Mutational analysis of a minibinder designed against Plesiomonas FliT

The starting design was a 69-residue minibinder of two helices joined by a short loop, modelled against a largely helical surface of the flagellar protein FliT from Plesiomonas.

Target sequence: MSGLSERLQRLSQAMEQAVRSGDFTLLAELDQKLLAGLSRLNGAEIPADAQPVLKQLASRYPQWIAAARSEQAQVRAQICQQPSQQQGLQAYIQNS

Starting design: SIEAAKKRIADLEKDYEETKAKLAEFIEKAKGSKEAVKIIELIANNELPGKLDIIETAKILLKKLEEAQ

Predicted starting complex, target first:
Amino acid sequence: MSGLSERLQRLSQAMEQAVRSGDFTLLAELDQKLLAGLSRLNGAEIPADAQPVLKQLASRYPQWIAAARSEQAQVRAQICQQPSQQQGLQAYIQNS
Amino acid sequence: SIEAAKKRIADLEKDYEETKAKLAEFIEKAKGSKEAVKIIELIANNELPGKLDIIETAKILLKKLEEAQ
């Protein structure tokens, strides 16, 4: 098993676990790590044993993102409904 | 302050355009693998609308703050 295949499997498992734990801050960090790793790839040089791992990852990724978007929408709605939180909303803008 | 929020929104818009350009470059580099292109496209289709949602939410909240003054 190639080093890329092992890294992709570990990252995929960590992303799945973050979703199951409801840790969407961690999921966002792992998503950036995934993108950073992919940004260094030359598509012609990807090992053959990493292709099935990439395919599985592509099939599962939308489900992880749908869960994260649902959570983010809930948090945003709660903040918008609480006028006493408007200073927190300004901080949200500055930190996003 | 209202002026700080306006500046932050402009910075977020710049970040959006830069991210979009970088993702297009990553896709071009990955074209030897359909699977890699697919994953980068999925990431882009999540991150870019997510950034736009943040920008649009921030603009709505800024407008409400301006109207409250």

Binder helix 2 supplied most of the interface. Its Ile39, Leu42 and Ile43 lay against a hydrophobic patch that included target Leu34, Leu35, Leu38, Ala58 and Tyr61, while its far end reached target Arg76, Leu89 and Ile93. From helix 1, binder Leu23 and Phe26 also met target Leu35. All structures and changes in binding reported here were computed rather than measured. Each variant was made from, and compared with, the best design up to that point, called the working design.

Variant 1. K29R replaced a lysine near the end of binder helix 1 whose backbone was hydrogen-bonded to that of target Gly43. With the starting design as the baseline, the mutation raised predicted affinity and was carried forward. Arg29 kept the backbone bond, added a hydrogen bond to the backbone of target Ser39 and rested against target Leu41. The longer reach and additional donors of arginine probably helped secure this end of the helix.

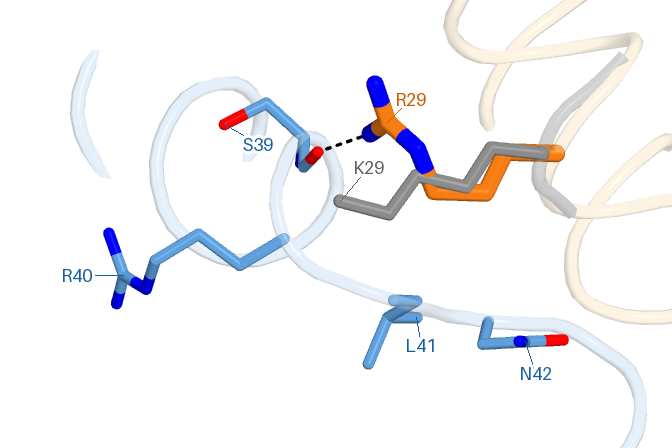
K29R beside target Ser39, Arg40, Leu41 and Asn42, with the old side chain gray, the new one orange and target residues blue. Here and below, any dashes link polar atoms that lie close in one sampled model; the description keeps to bonds found in a majority of the models.

Variant 2. R8W+A30T+I43W altered both binder helices. Arg8 had lain against target Ile93, Ala30 had grazed target Leu41 and Gly43, and Ile43 had sat among target Leu34, Leu35 and Tyr61. Once these mutations were in the sequence, predicted affinity was far lower, and they were dropped. The variant could not be placed reliably on FliT. Every replacement added bulk, so crowding was plausible, but no single mutation could be blamed.

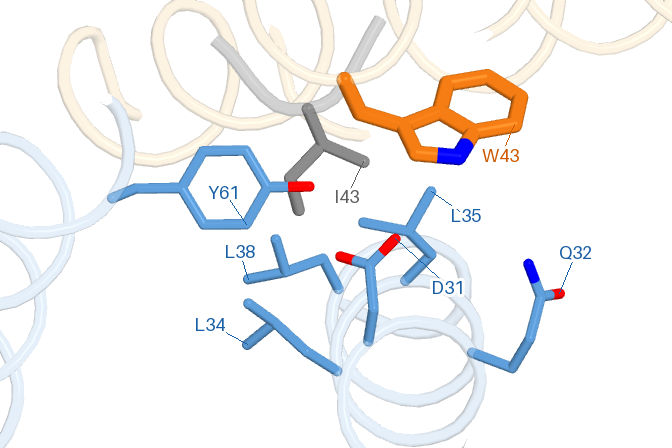
I43W with target Asp31, Gln32, Leu34, Leu35, Leu38 and Tyr61.

Variant 3. K38F put an aromatic ring early in binder helix 2, where the lysine had touched target Ala58. Against the working design, it was predicted to lose heavily on binding, and Lys38 stayed. Phe38 touched the same alanine, and binder Glu35 gained a salt bridge to target Lys55, so the contacts did not explain the loss.

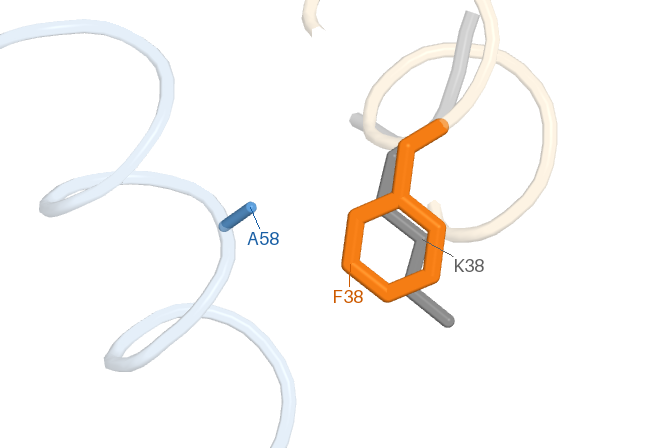
K38F next to target Ala58.

Variant 4. A30E introduced an acid at the helix 1 alanine that lightly contacted target Leu41 and Gly43. For this variant, predicted affinity fell steeply relative to the working design, which kept Ala30. No dependable binding arrangement emerged. The position may have had room only for a small side chain, a reading consistent with variant 2, although the threonine there was not tested alone.

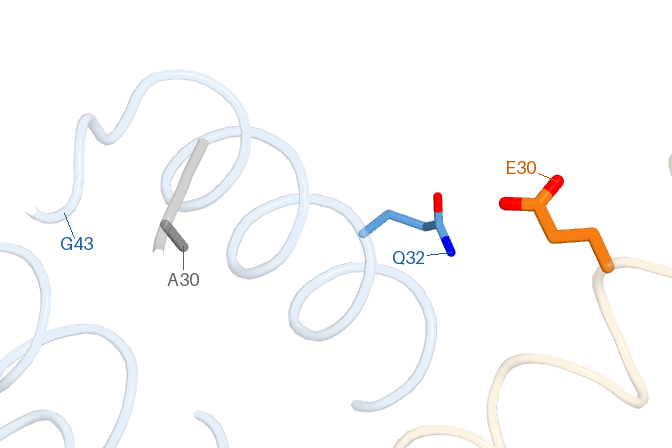
A30E, with the variant laid onto the earlier design's pose, shown with target Gln32 and Gly43.

Variant 5. I54V shortened a side chain in binder helix 2 that lay against target Tyr92 and Ser96. The mutation left predicted affinity essentially as it was and was not adopted. Val54 reached both target residues, suggesting that the extra carbon of isoleucine contributed little.

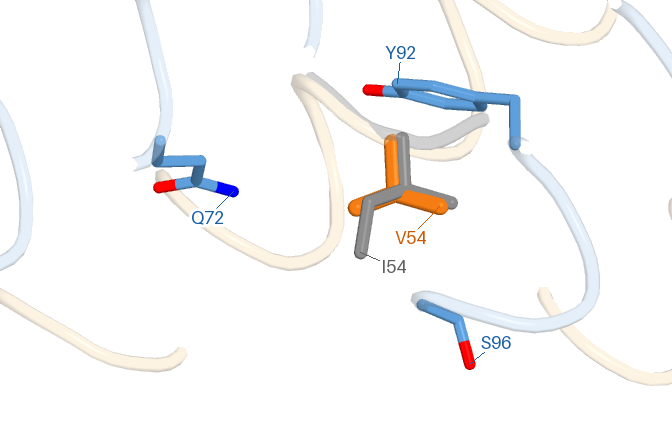
I54V with target Gln72, Tyr92 and Ser96.

Variant 6. A5T+L42I+G50Y combined one mutation in helix 1 with two in helix 2. Binder Ala5 had touched target Leu89, Leu42 had covered target Ala58, Tyr61 and Pro62, and Gly50 had lacked a consistent partner. With the working design as the baseline, the set raised predicted affinity, and all three mutations joined K29R. The binder shifted on the target. Thr5 hydrogen-bonded to target Gln90, Ile42 retained target Ala58 and Pro62, and Tyr50 spread across target Ile65, Ala68 and Arg69. Binder Ser1 and Arg8 gained contacts near the target's C-terminus, while binder Arg29, Glu35 and Lys38 gave some up. The tyrosine plausibly covered surface that glycine had left open, but its share of the gain was not isolated.

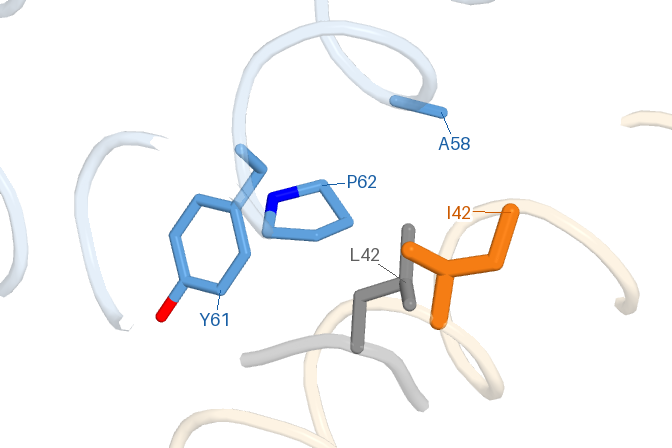
L42I with target Ala58, Tyr61 and Pro62.

Variant 7. R8Q removed a helix 1 arginine that hydrogen-bonded to the backbone of target Ile93 and Ser96 and leaned on target Gln94. Once it was in the sequence, expected affinity was about the same, and Arg8 was retained. Gln8 made no persistent contact with FliT. The arginine's bonds therefore appeared to be worth little, perhaps because water competes well for polar groups at a chain end.

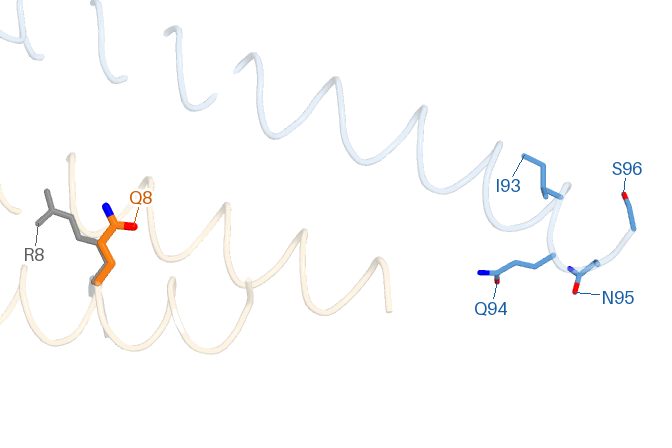
R8Q with target Ile93, Gln94, Asn95 and Ser96.

Variant 8. S1R+T57K+L65K added positive charges at the binder's N-terminus and along helix 2. Ser1 had made a backbone hydrogen bond to target Gln90, Thr57 had hydrogen-bonded to target Gln72 and Arg76 and touched target Ile93, and Leu65 had met target Gln86. Against the working design, the combination was predicted to lose by a wide margin and was discarded. The binder moved, its Arg1 and Lys65 found no stable partners, and its Lys57 lay close to target Arg76. Trading hydrogen bonds for charge repulsion was a likely cause, though the three effects could not be separated.

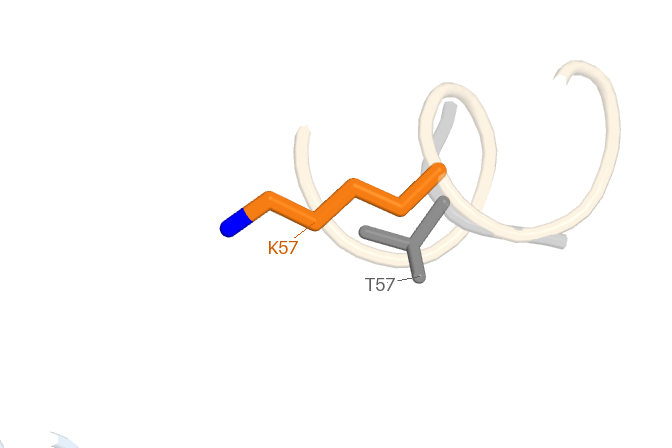
T57K, with the old binder laid onto the new pose and no target residue near enough to be drawn.

Variant 9. L61E placed a charge late in binder helix 2, where the leucine sat among target Ile79, Gln86, Gln90 and Ile93. For this variant, computed affinity stayed level with the working design, which was left unchanged. Glu61 kept only target Ile79, and binder Ser1, Thr5 and Arg8 lost hydrogen bonds. The thinner contacts did not account for the tie, but suggested that this end of the interface was forgiving.

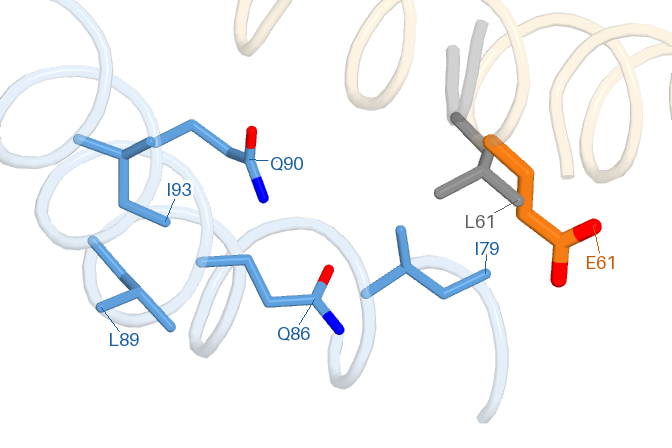
L61E with target Ile79, Gln86, Leu89, Gln90 and Ile93.

Variant 10. G32P replaced the binder's loop glycine, which only brushed target Gly43. The mutation greatly weakened predicted affinity and was rejected. Pro32 had no lasting target contact, and the binder settled differently. Its Ile40 gained target Leu38, but its Phe26 and Arg29 lost target Ser39, and its Ile43 lost target Leu34. Proline cannot adopt many backbone angles open to glycine, so it probably distorted the turn that positioned the helices.

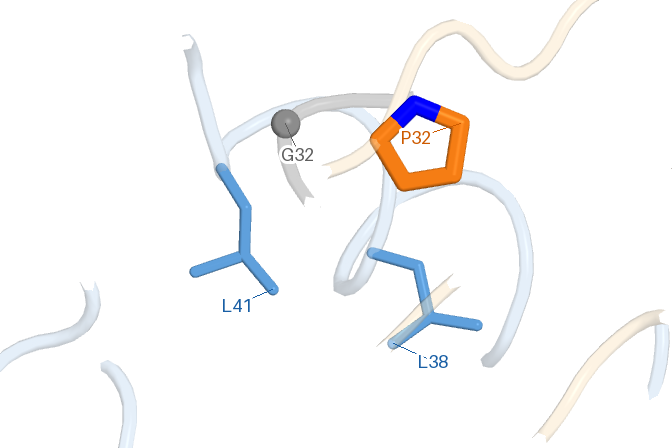
G32P, with the old binder laid onto the new pose, shown with target Leu38 and Leu41.

Variant 11. L61Y substituted an aromatic residue for the binder leucine that contacted target Ile79, Gln86, Gln90 and Ile93. The mutation kept predicted affinity at the working design's baseline and was not carried forward. Tyr61 exchanged target Gln86 for Leu89 and added a hydrogen bond to target Gln90. Elsewhere, binder Ile43 and Thr57 parted from target Leu34 and Ile93, respectively. With leucine, glutamate and tyrosine all comparable, position 61 appeared to have little preference.

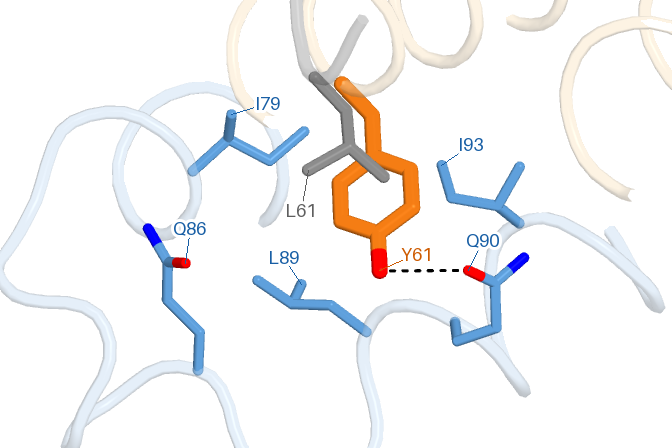
L61Y with target Ile79, Gln86, Leu89, Gln90 and Ile93.

Variant 12. A4E changed an alanine early in binder helix 1 that made a backbone hydrogen bond to target Gln94. Once the glutamate was in place, predicted affinity was effectively unchanged, and Ala4 remained. Glu4 did not engage the target consistently. As with R8Q, a polar contact near the target's C-terminus seemed dispensable.

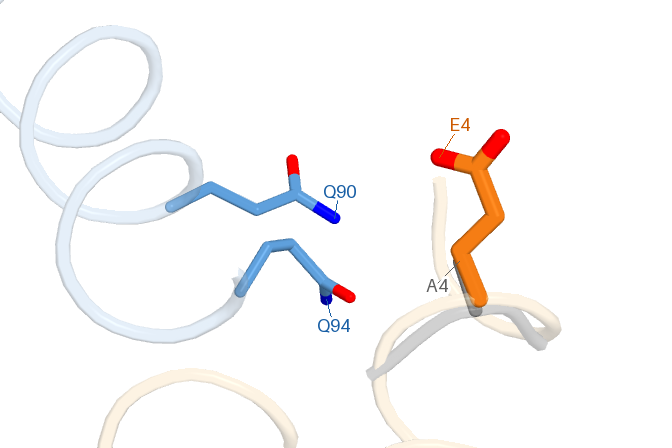
A4E with target Gln90 and Gln94.

Variant 13. E47R reversed the charge of a glutamate in the middle of binder helix 2, which hydrogen-bonded to target Tyr61 and lay near the likewise negative target Asp31. Against the working design, it was predicted to tie on binding and was not kept. Arg47 formed a salt bridge with target Asp31, hydrogen-bonded to that residue's backbone and touched target Leu35. The cost of stripping water from the charges, together with the lost bond to target Tyr61, may have offset the better pairing.

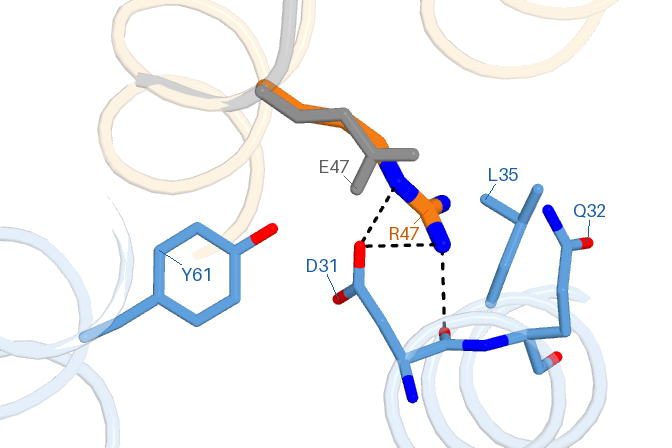
E47R with target Asp31, Gln32, Leu35 and Tyr61.

Variant 14. E47F replaced the same glutamate, beside target Asp31 and Tyr61, with an uncharged ring. For this variant, modelled affinity stayed level, so the working design kept Glu47. Phe47 lay against target Asp31 and Leu35, and helix 2 gained contacts farther along, while binder Arg29 lost its bond to target Ser39. Similar results for acidic, basic and aromatic residues implied that the nearby target charge mattered little.

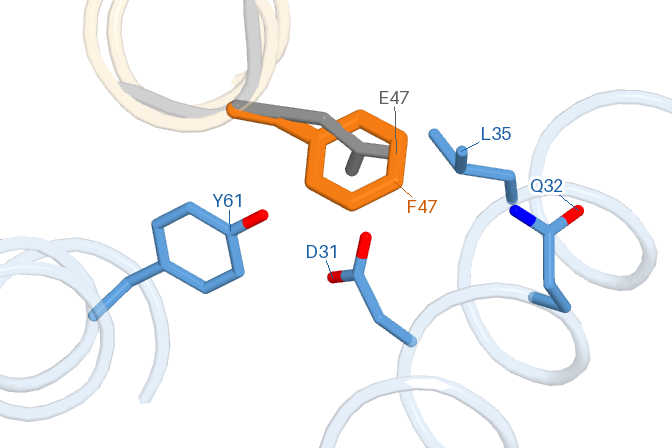
E47F with target Asp31, Gln32, Leu35 and Tyr61.

Variant 15. I42W enlarged the helix 2 residue resting on target Ala58 and Pro62. With the working design as the baseline, it lowered predicted affinity, and Ile42 stayed. Trp42 kept both partners and hydrogen-bonded to the backbone of target Ala58, but neighbouring binder Ile43 lost target Leu34. The large ring may have seated the helix less well than leucine or isoleucine did. The lost contact alone was an insufficient explanation, since variant 11 had tolerated it.

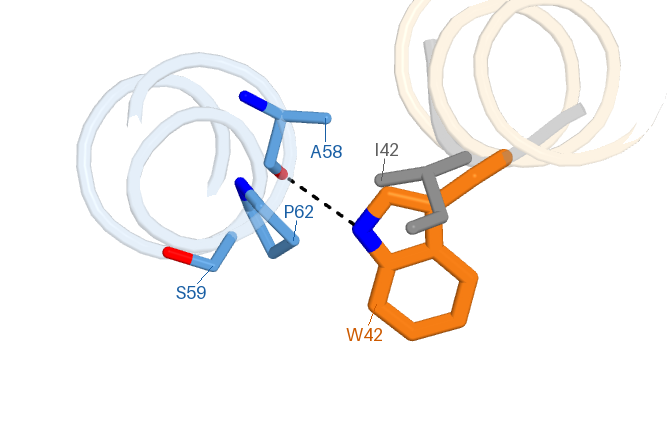
I42W with target Ala58, Ser59 and Pro62.

Variant 16. Y50I+I60V+K64R altered binder helix 2, where Tyr50 had covered target Ile65, Ala68 and Arg69, Ile60 had met target Arg76, and Lys64 had met target Ile79. Once these mutations were present, expected affinity was lower, and none was retained. Ile50 reached only target Arg69, and Val60 scarcely reached target Cys80. Arg64 hydrogen-bonded to that cysteine's backbone and touched target Leu89. Reduced coverage at position 50 was a plausible cause and agreed with variant 6, but it was again confounded by other mutations.

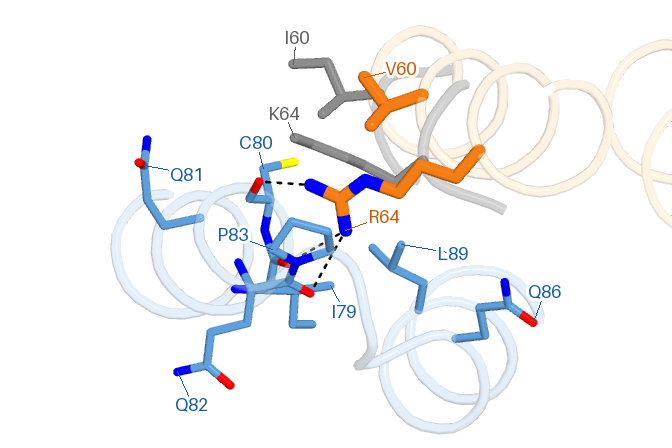
K64R and I60V with target residues including Ile79, Cys80, Gln86 and Leu89.

Variant 17. F26M exchanged a ring in binder helix 1, lying against target Leu35, Leu38 and Ser39, for a flexible hydrophobic chain. Against the working design, it was predicted to win on binding and was adopted. Met26 held the same partners, while binder Ile39 switched from target Leu54 to Leu57. Methionine may have conformed more closely to the leucine surface, although the contacts alone did not establish why it was preferred.

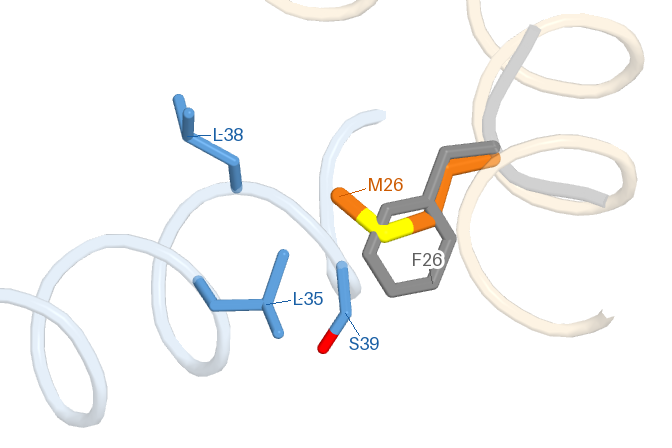
F26M with target Leu35, Leu38 and Ser39.

The best design overall carried A5T+F26M+K29R+L42I+G50Y. Its predicted binding was far better than that of the starting design, and its interface was modelled with confidence.

Final design: SIEATKKRIADLEKDYEETKAKLAEMIERAKGSKEAVKIIEIIANNELPYKLDIIETAKILLKKLEEAQ

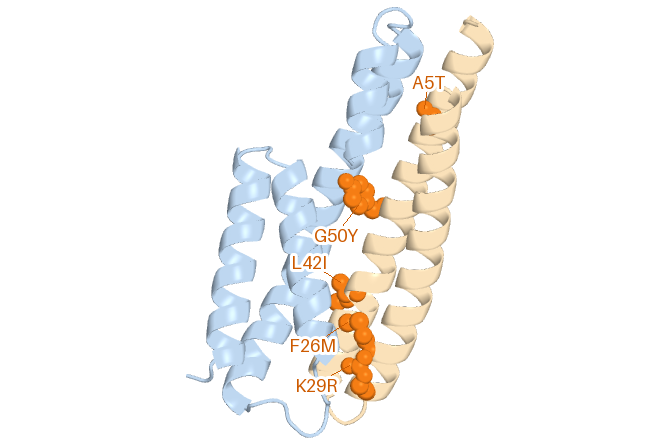
The final complex, with the target pale blue, the binder pale orange and side chains that differ from the start as orange spheres.

Taken together, the predictions favored medium-sized hydrophobic side chains against the FliT patch formed by Leu34, Leu35, Leu38, Leu57, Ala58, Tyr61 and Pro62. Binder Leu23, Met26, Ile39, Ile42 and Ile43 covered this surface, with methionine preferred to phenylalanine at 26 and isoleucine to tryptophan at 42. At the edge of the patch, arginine was preferred to lysine at binder position 29, where it reached the target backbone. Farther along, the favored design placed the broad ring of Tyr50 over target Ile65, Ala68 and Arg69, paired Asp53 with target Arg69, and offered the small, neutral Thr57 to target Gln72 and Arg76. Support for those three positions came only from contacts or combined mutations.

Binder positions 4, 8, 47, 54 and 61 accepted the single mutations tried, and a new salt bridge or hydrogen bond there did not by itself improve predicted binding. The predictions favored keeping a small Ala30, a flexible Gly32 and Lys38 in and around the binder's turn. They argued against glutamate at 30, proline at 32, phenylalanine at 38 and tryptophan at 42 and, less certainly, against added bulk at 43 or a positive charge at 57 facing target Arg76.